Fitting a nanobody to a helix-turn-helix domain

A helical surface that mixes oily and charged side chains poses an awkward problem: a binder must cover the nonpolar patches without burying charges that have no partner. Our target, a helix-turn-helix domain from Pseudomonadota, has such a surface.

Target sequence: MIAGREVISSIEALMQARTLYRDANLTLGRLARRAGIPARQISGAINRTTGKNVSQYVNEFRIAEACQLLQSTDKPVAAIMFEAGFQTKSNFNREFRRVTGLSPVEWRQQKSGAA

Starting nanobody: QVQLQESGGGLVQAGGSLRLSCAASGNILIFLAMGWYRQAPGKERELVASITIRGRTNYADSVKGRFTISRDNAKNTVYLQMNSLKPEDTAVYYCAASNYLGGLSPDYLGGFGAYWGQGTQVTVSS

Here is the predicted structure of the unmutated complex.
Amino acid sequence: MIAGREVISSIEALMQARTLYRDANLTLGRLARRAGIPARQISGAINRTTGKNVSQYVNEFRIAEACQLLQSTDKPVAAIMFEAGFQTKSNFNREFRRVTGLSPVEWRQQKSGAA
Amino acid sequence: QVQLQESGGGLVQAGGSLRLSCAASGNILIFLAMGWYRQAPGKERELVASITIRGRTNYADSVKGRFTISRDNAKNTVYLQMNSLKPEDTAVYYCAASNYLGGLSPDYLGGFGAYWGQGTQVTVSS
Repeated sequence: MIAGREVISSIEALMQARTLYRDANLTLGRLARRAGIPARQISGAINRTTGKNVSQYVNEFRIAEACQLLQSTDKPVAAIMFEAGFQTKSNFNREFRRVTGLSPVEWRQQKSGAA
Repeated sequence: QVQLQESGGGLVQAGGSLRLSCAASGNILIFLAMGWYRQAPGKERELVASITIRGRTNYADSVKGRFTISRDNAKNTVYLQMNSLKPEDTAVYYCAASNYLGGLSPDYLGGFGAYWGQGTQVTVSS
């Protein structure tokens, strides 16, 4: 019926634990088992709701944490990248710019954020 | 636990202005989208305005040119400047926040999985 909305709510509730998105090896299959929801329903709901694939959706939580750590700590960017669940600098930098419009260094240099 | 706290509502005469604020507290990620919905008695909730972490905004047609949304990413706070208020703007205004960029848009009623404030009443008298 309105299964897509319930699916998104369930996935967001799991992401509040943060340990799921911090796992660089998280797969759609593992997410489905944790949520108790078939993988196709998860990917379909995410695509219909956000226009994104599952990887991009998960990476948005990772980037939100990276943004927080960049502002609140002096940790090196590479350390923050790994803590947030990324394995490569190229993927992290691409996703960071997709989500924020800035590089991680530019983000850290900002005092008040956007517009 | 994440909590959203609205402030700035009240009673104002038509043509007047109000500024709403919403601050997040608790165990917080920076929200990728924040925004304002409103609901008048007997009507469906509607998106009034949203703003993403990138600064991209969206407004309901009924408020374009009169309302301005802004956010302070460092404080995880969103603001709604409401000018040229009309009696039809009377509603409970709800702050909403989401952990993904598309979480608050006119195409998605209710912003499932979003965090919500308790609402603040705005009343515009003629």

Numbering runs sequentially along each chain, with no antibody scheme, and residues belong to the binder unless marked as the target's. All structures and binding outcomes here are computed predictions, and none has been measured. Each step edits the current lead, initially the starting nanobody.

Step 1. With R54E + L101F, the predicted interface is far worse than the current lead's. In CDR2, R54 hydrogen-bonds to the backbone of target R98, while L101 in CDR3 rests against target V99. The variant has no reliable pose. Glutamate cannot donate arginine's hydrogen bond, which may contribute.

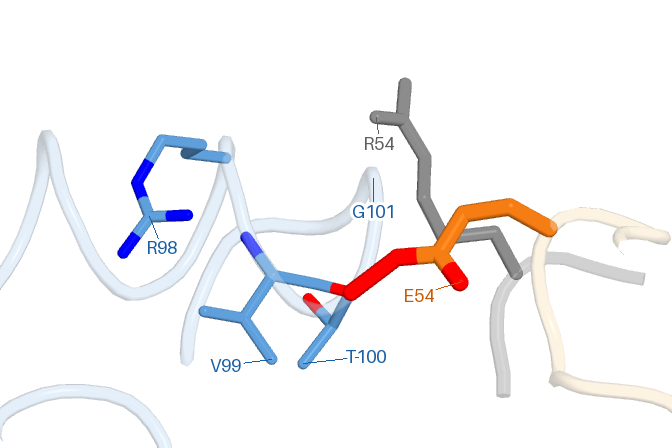
R54E near target R98, V99 and T100, with the old side chain gray, the new one orange and target residues blue. Only one of the repeated predictions is pictured each time, with dashes for its possible hydrogen bonds; the description keeps to bonds found in a majority of the models.

Step 2. L29T + L101K renders the binder less potent in the prediction. L29 in CDR1 lies against target R18, Y21, F61, A64 and E65. The variant cannot be placed with confidence, but both edits swap leucine for something more polar, plausibly a poor trade beside nonpolar surface.

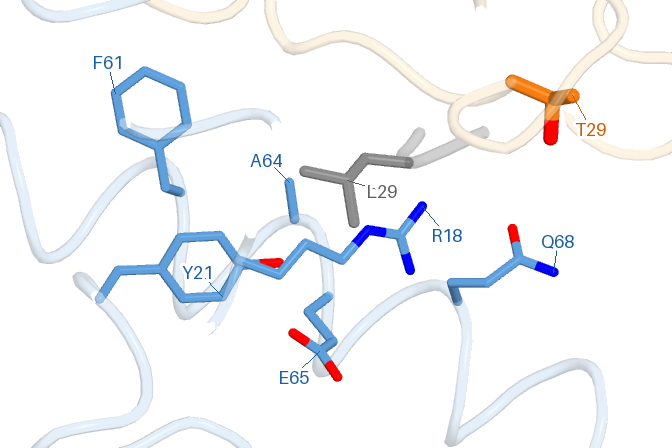
L29T laid onto the earlier pose, near target R18, Y21, F61 and A64.

Step 3. For I28N + I53V, the model expects binding to fall sharply. I28 only grazes target R18 and Q68, whereas I53 in CDR2 nestles against target C67, V99 and W107. Valine may fill that hydrophobic patch less well, though the uncertain pose leaves the cause open.

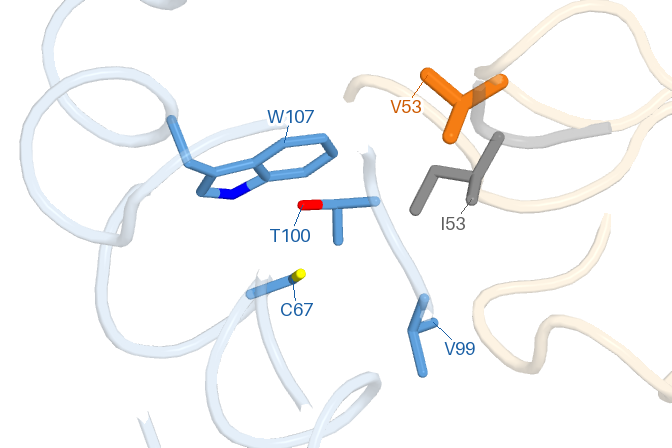
I53V beside target C67, V99 and W107.

Step 4. The N27E + Y100V change seems to help predicted binding greatly. Position 27 still hydrogen-bonds to target R18, now through its backbone. In CDR3, Y100 lay against target T49, T50 and Y57; valine meets target Y57 and F61, and binder Y108 gains contact with target T50. A compact side chain may fit those aromatic rings better. Both edits enter the current lead.

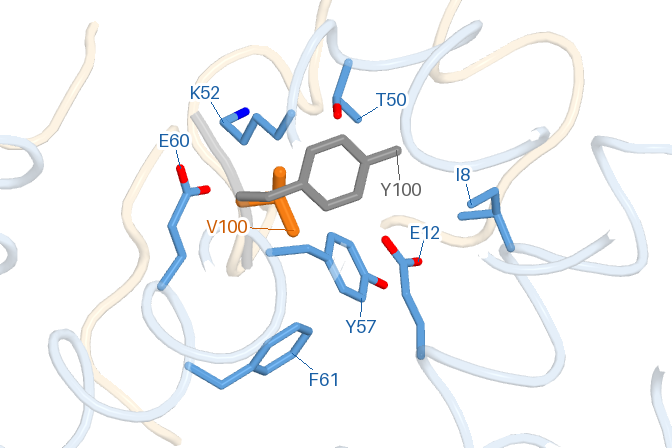
Y100V among target T50, Y57 and F61.

Step 5. I30A + V100Y gives a predicted interface far poorer than the current lead's. I30 touched target C67 and W107; alanine instead sits against target A64, with a backbone-to-backbone hydrogen bond. The restored tyrosine returns to target T50 and leaves target F61. This fits a preference for valine, although I30A could also contribute.

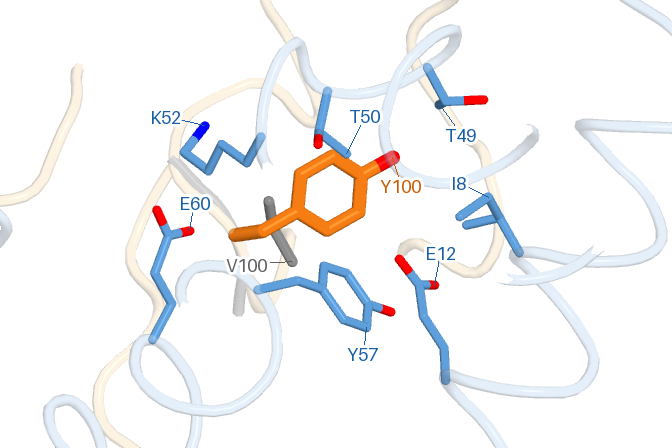
V100Y near target T49, T50 and Y57.

Step 6. I30L + G111E is predicted to make the binder much less potent. Leucine rebranches the side chain that met target C67 and W107, and glutamate replaces a CDR3 glycine with no steady target contact. No dependable pose emerges, and the contacts do not explain the loss.

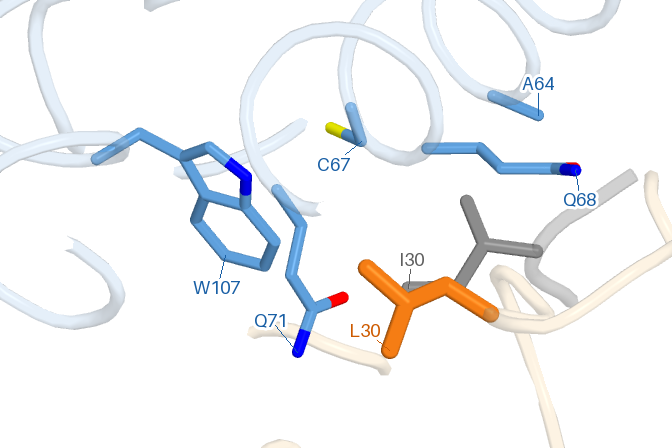
I30L near target C67, Q68 and W107.

Step 7. For L32N + I53K, binding is expected to drop steeply. L32 in CDR1 covers target E60, A64 and V99, and I53 covers target C67, V99, T100 and W107. The new pose is unresolved. An amide and a charge probably suit this largely nonpolar stretch poorly.

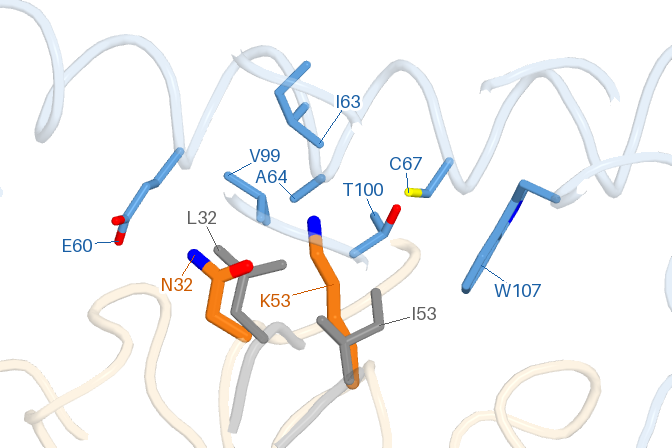
I53K and L32N laid onto the earlier pose, near target A64, C67, V99 and W107.

Step 8. The G111Y + Y115S change appears to hurt modelled binding. Position 111 finds no lasting contact as either residue. Y115 in CDR3 leaned on target Q16 and hydrogen-bonded to it, but serine, perhaps too short, does neither. Binder Y108 also loses target T50.

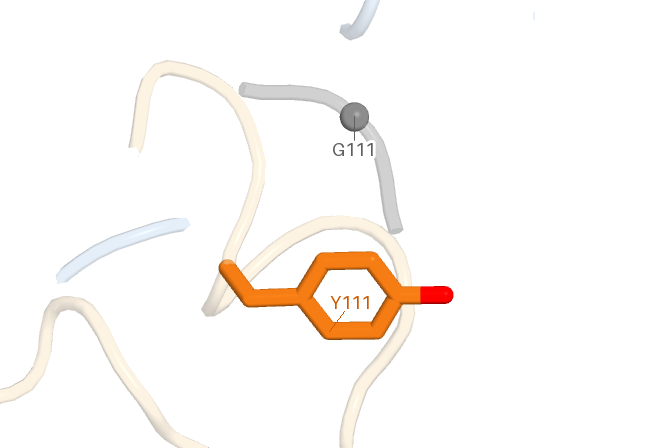
G111Y, with the old binder laid onto the new pose and no target residue close enough to draw.

Step 9. The interface computed for L29Q + L101F is far worse than the current lead's. L29 touched target R18, Y21, A64 and E65. L101 touched target E60 and V99, with its backbone hydrogen-bonded to the former. As in step 1, a variant carrying F101 has no trustworthy pose, so the ring may be too bulky, though the polar Q29 is also suspect.

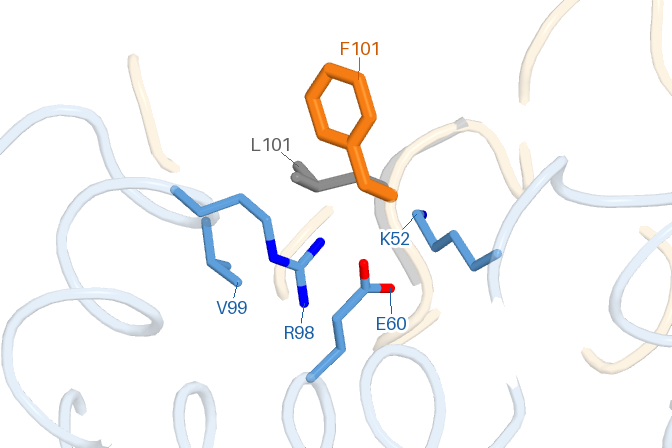
L101F near target E60, R98 and V99.

Step 10. N99R + F112V renders the binder more potent in the model. N99 in CDR3 simply touched target F61. Arginine keeps that contact, lies along target M15 and hydrogen-bonds to the backbones of target E12 and M15, a reach that asparagine probably lacks. V112 keeps phenylalanine's contact with target R5 and adds target I8. Either edit could drive the gain, and both join the current lead.

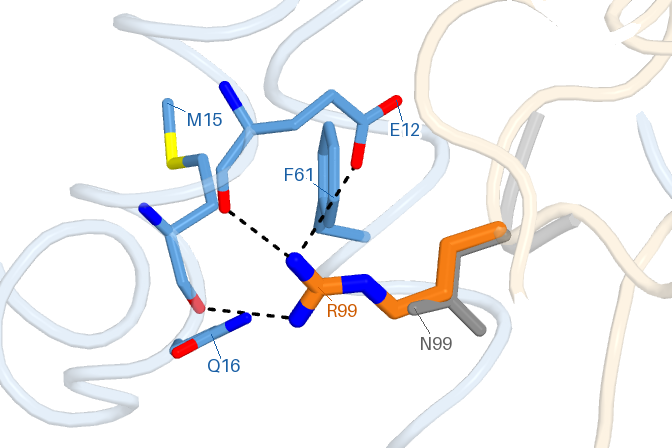
N99R near target E12, M15 and F61.

Step 11. For I53R + L109Q, the model expects much weaker binding. I53 rested on target W107, and L109 in CDR3 on target R5. Both hydrocarbon side chains become polar and the pose becomes uncertain. As with lysine earlier, a charge at 53 may be unwelcome.

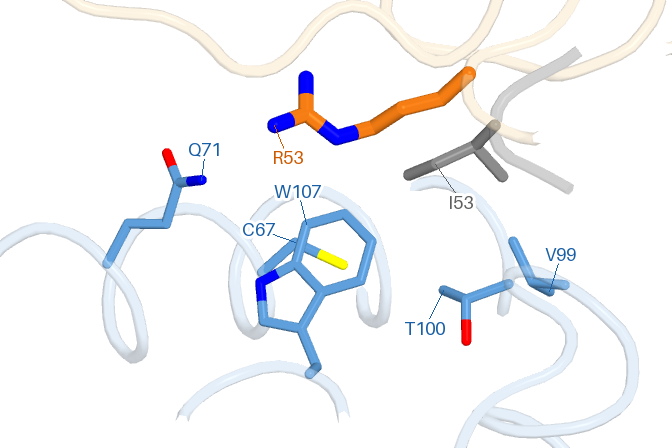
I53R near target C67, V99 and W107.

Step 12. The L29I + R99G change seems to hurt predicted binding badly. In the current lead, L29 contacts target Q68 and hydrogen-bonds to it through its backbone. The variant has no settled pose. Glycine removes the entire side chain that reached target E12, M15 and F61, a plausible cost.

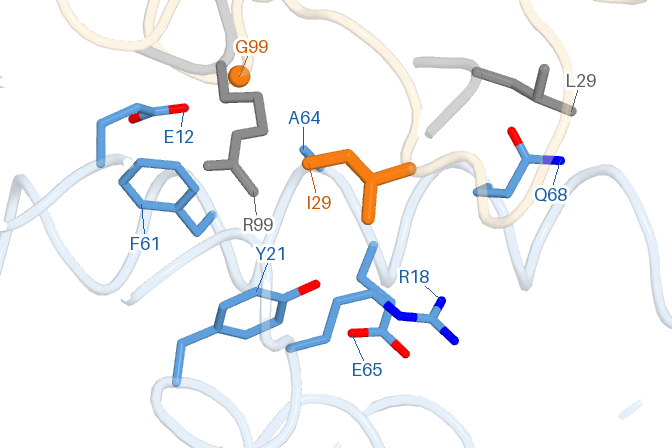
R99G and L29I near target E12, Y21, F61 and Q68.

Step 13. With L29V + R99I, the modelled interface falls far below the current lead's. V29 meets target A64 and E65 instead of Q68. I99 keeps target F61 but loses arginine's hydrogen bonds, suggesting that hydrophobic contact alone is insufficient here. Binder I30 gains a backbone bond with target A64, while E27 loses target Q68 and V112 loses target R5 and I8.

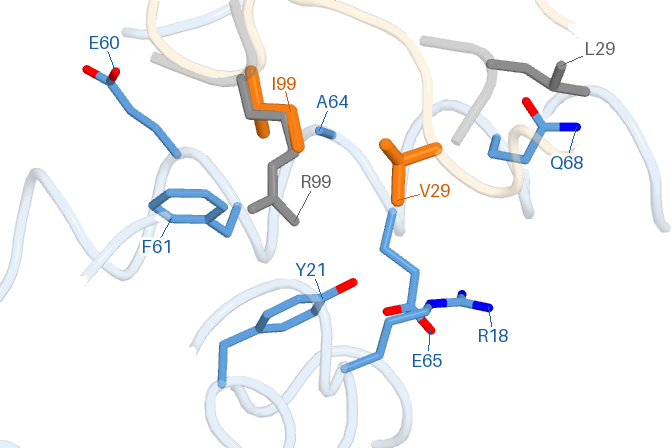
R99I and L29V near target F61, A64, E65 and Q68.

Step 14. V100R + L101H leaves the binder far less potent by prediction. V100 sat against target Y57 and F61, and L101 against target E60 and V99. No convincing pose is found. Larger, more polar side chains may crowd these neighboring positions.

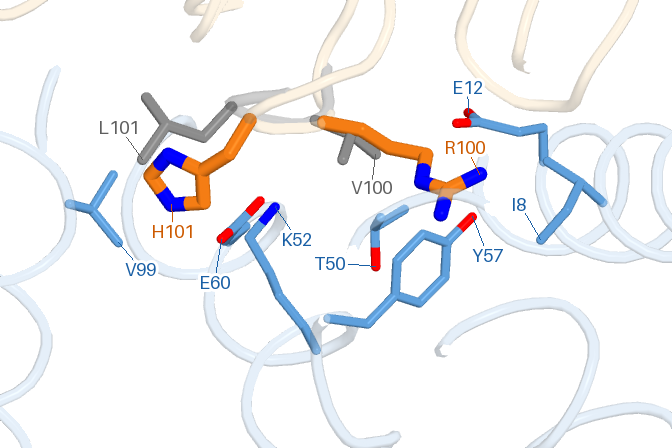
V100R and L101H laid onto the earlier pose, near target Y57, E60 and V99.

Step 15. For I53V + R54I, expected binding falls sharply. V53 still reaches target W107. I54 keeps target T100 but gives up target V99 and the hydrogen bond to the backbone of target R98, a likely cost. Elsewhere, binder R99 and Y108 gain bonds to target Y21 and E12 respectively, but R99 loses its target E12 bond and M15 packing, and L29 its bond to target Q68.

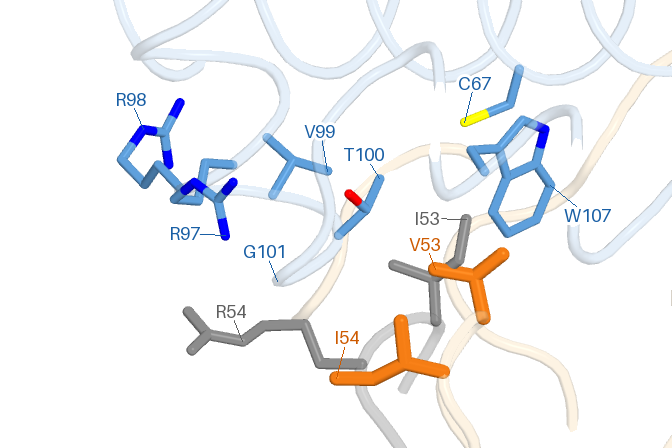
R54I and I53V near target R98, V99, T100 and W107.

Step 16. The L32R + R54D change looks very harmful to predicted binding, and the pose is unclear. Arginine brings charge to where L32 covered target A64 and V99, albeit near the acidic target E60. Aspartate, like the other replacements at 54, cannot donate a side-chain hydrogen bond to the backbone of target R98.

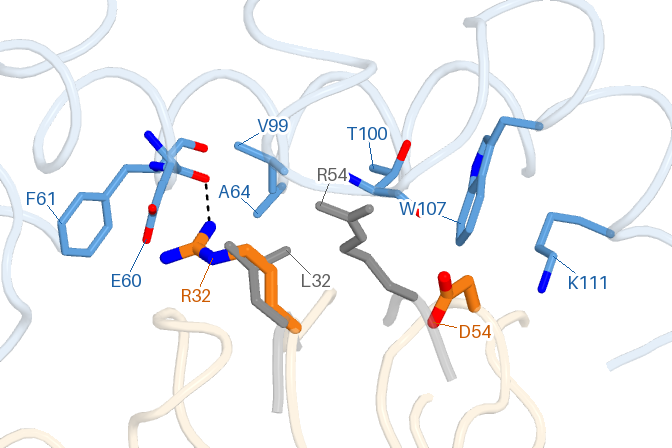
L32R and R54D near target E60, A64, V99 and T100.

Step 17. E27N + I30G gives a better predicted interface than the current lead's. E27 loses its backbone bond to target Q68, with asparagine just brushing target R18. I30 lay against target C67 and Q68, whereas glycine only skims target A64 and Q68. Binder I28 now meets target Q68, I53 regains target C67, and L29 trades its target Q68 bond for a backbone-to-backbone bond with target E65. R99 loses its bonds to target E12 and M15. Glycine may let CDR1 settle differently, but the edits are not separated. Both are kept.

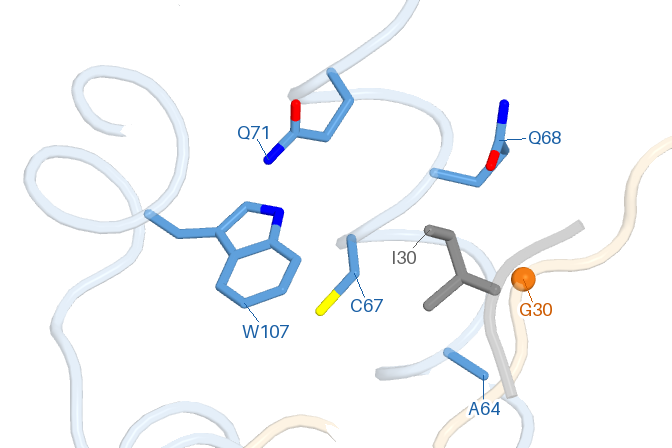
I30G near target A64, C67 and Q68.

This last design is the best overall. It carries I30G + N99R + Y100V + F112V, has a confidently modelled interface and is predicted to bind far better than the start.

Final nanobody: QVQLQESGGGLVQAGGSLRLSCAASGNILGFLAMGWYRQAPGKERELVASITIRGRTNYADSVKGRFTISRDNAKNTVYLQMNSLKPEDTAVYYCAASRVLGGLSPDYLGGVGAYWGQGTQVTVSS

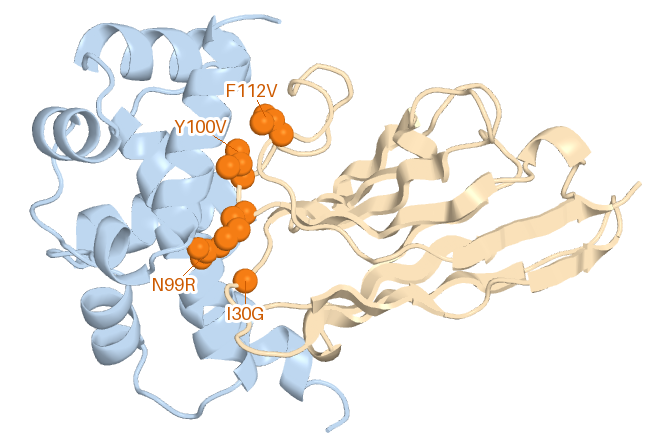
The final complex, with the target pale blue, the binder pale orange and side chains that differ from the start as orange spheres.

What does this target want? Since edits came in pairs, preferences at single positions remain inferences. The predictions favor aliphatic side chains on its nonpolar patches: L32 against target A64 and V99, I53 against target C67 and W107, and compact V100 against target Y57 and F61. They also favor long hydrogen-bond donors, with R54 reaching the backbone of target R97, R98 and V99, and R99 finally engaging target Y21 and F61.

Around this core, the favored design has glycine at 30, backbone bonds from L29 to target E65 and from L101 to target E60, and I28 against target Q68. Y108 bonds to target E12 and covers target T49 and T50, L109 meets target R5 and I8, and V112 meets target S9. In the framework, N73 touches target W107 and N76 bonds to target Q68.

The predictions argue against polar or charged residues at 32 and 53, bulk at 100, and giving up arginine at 54 or 99. Leucine looks safest at 29 and 101, where every variant carrying a replacement is predicted to bind less well.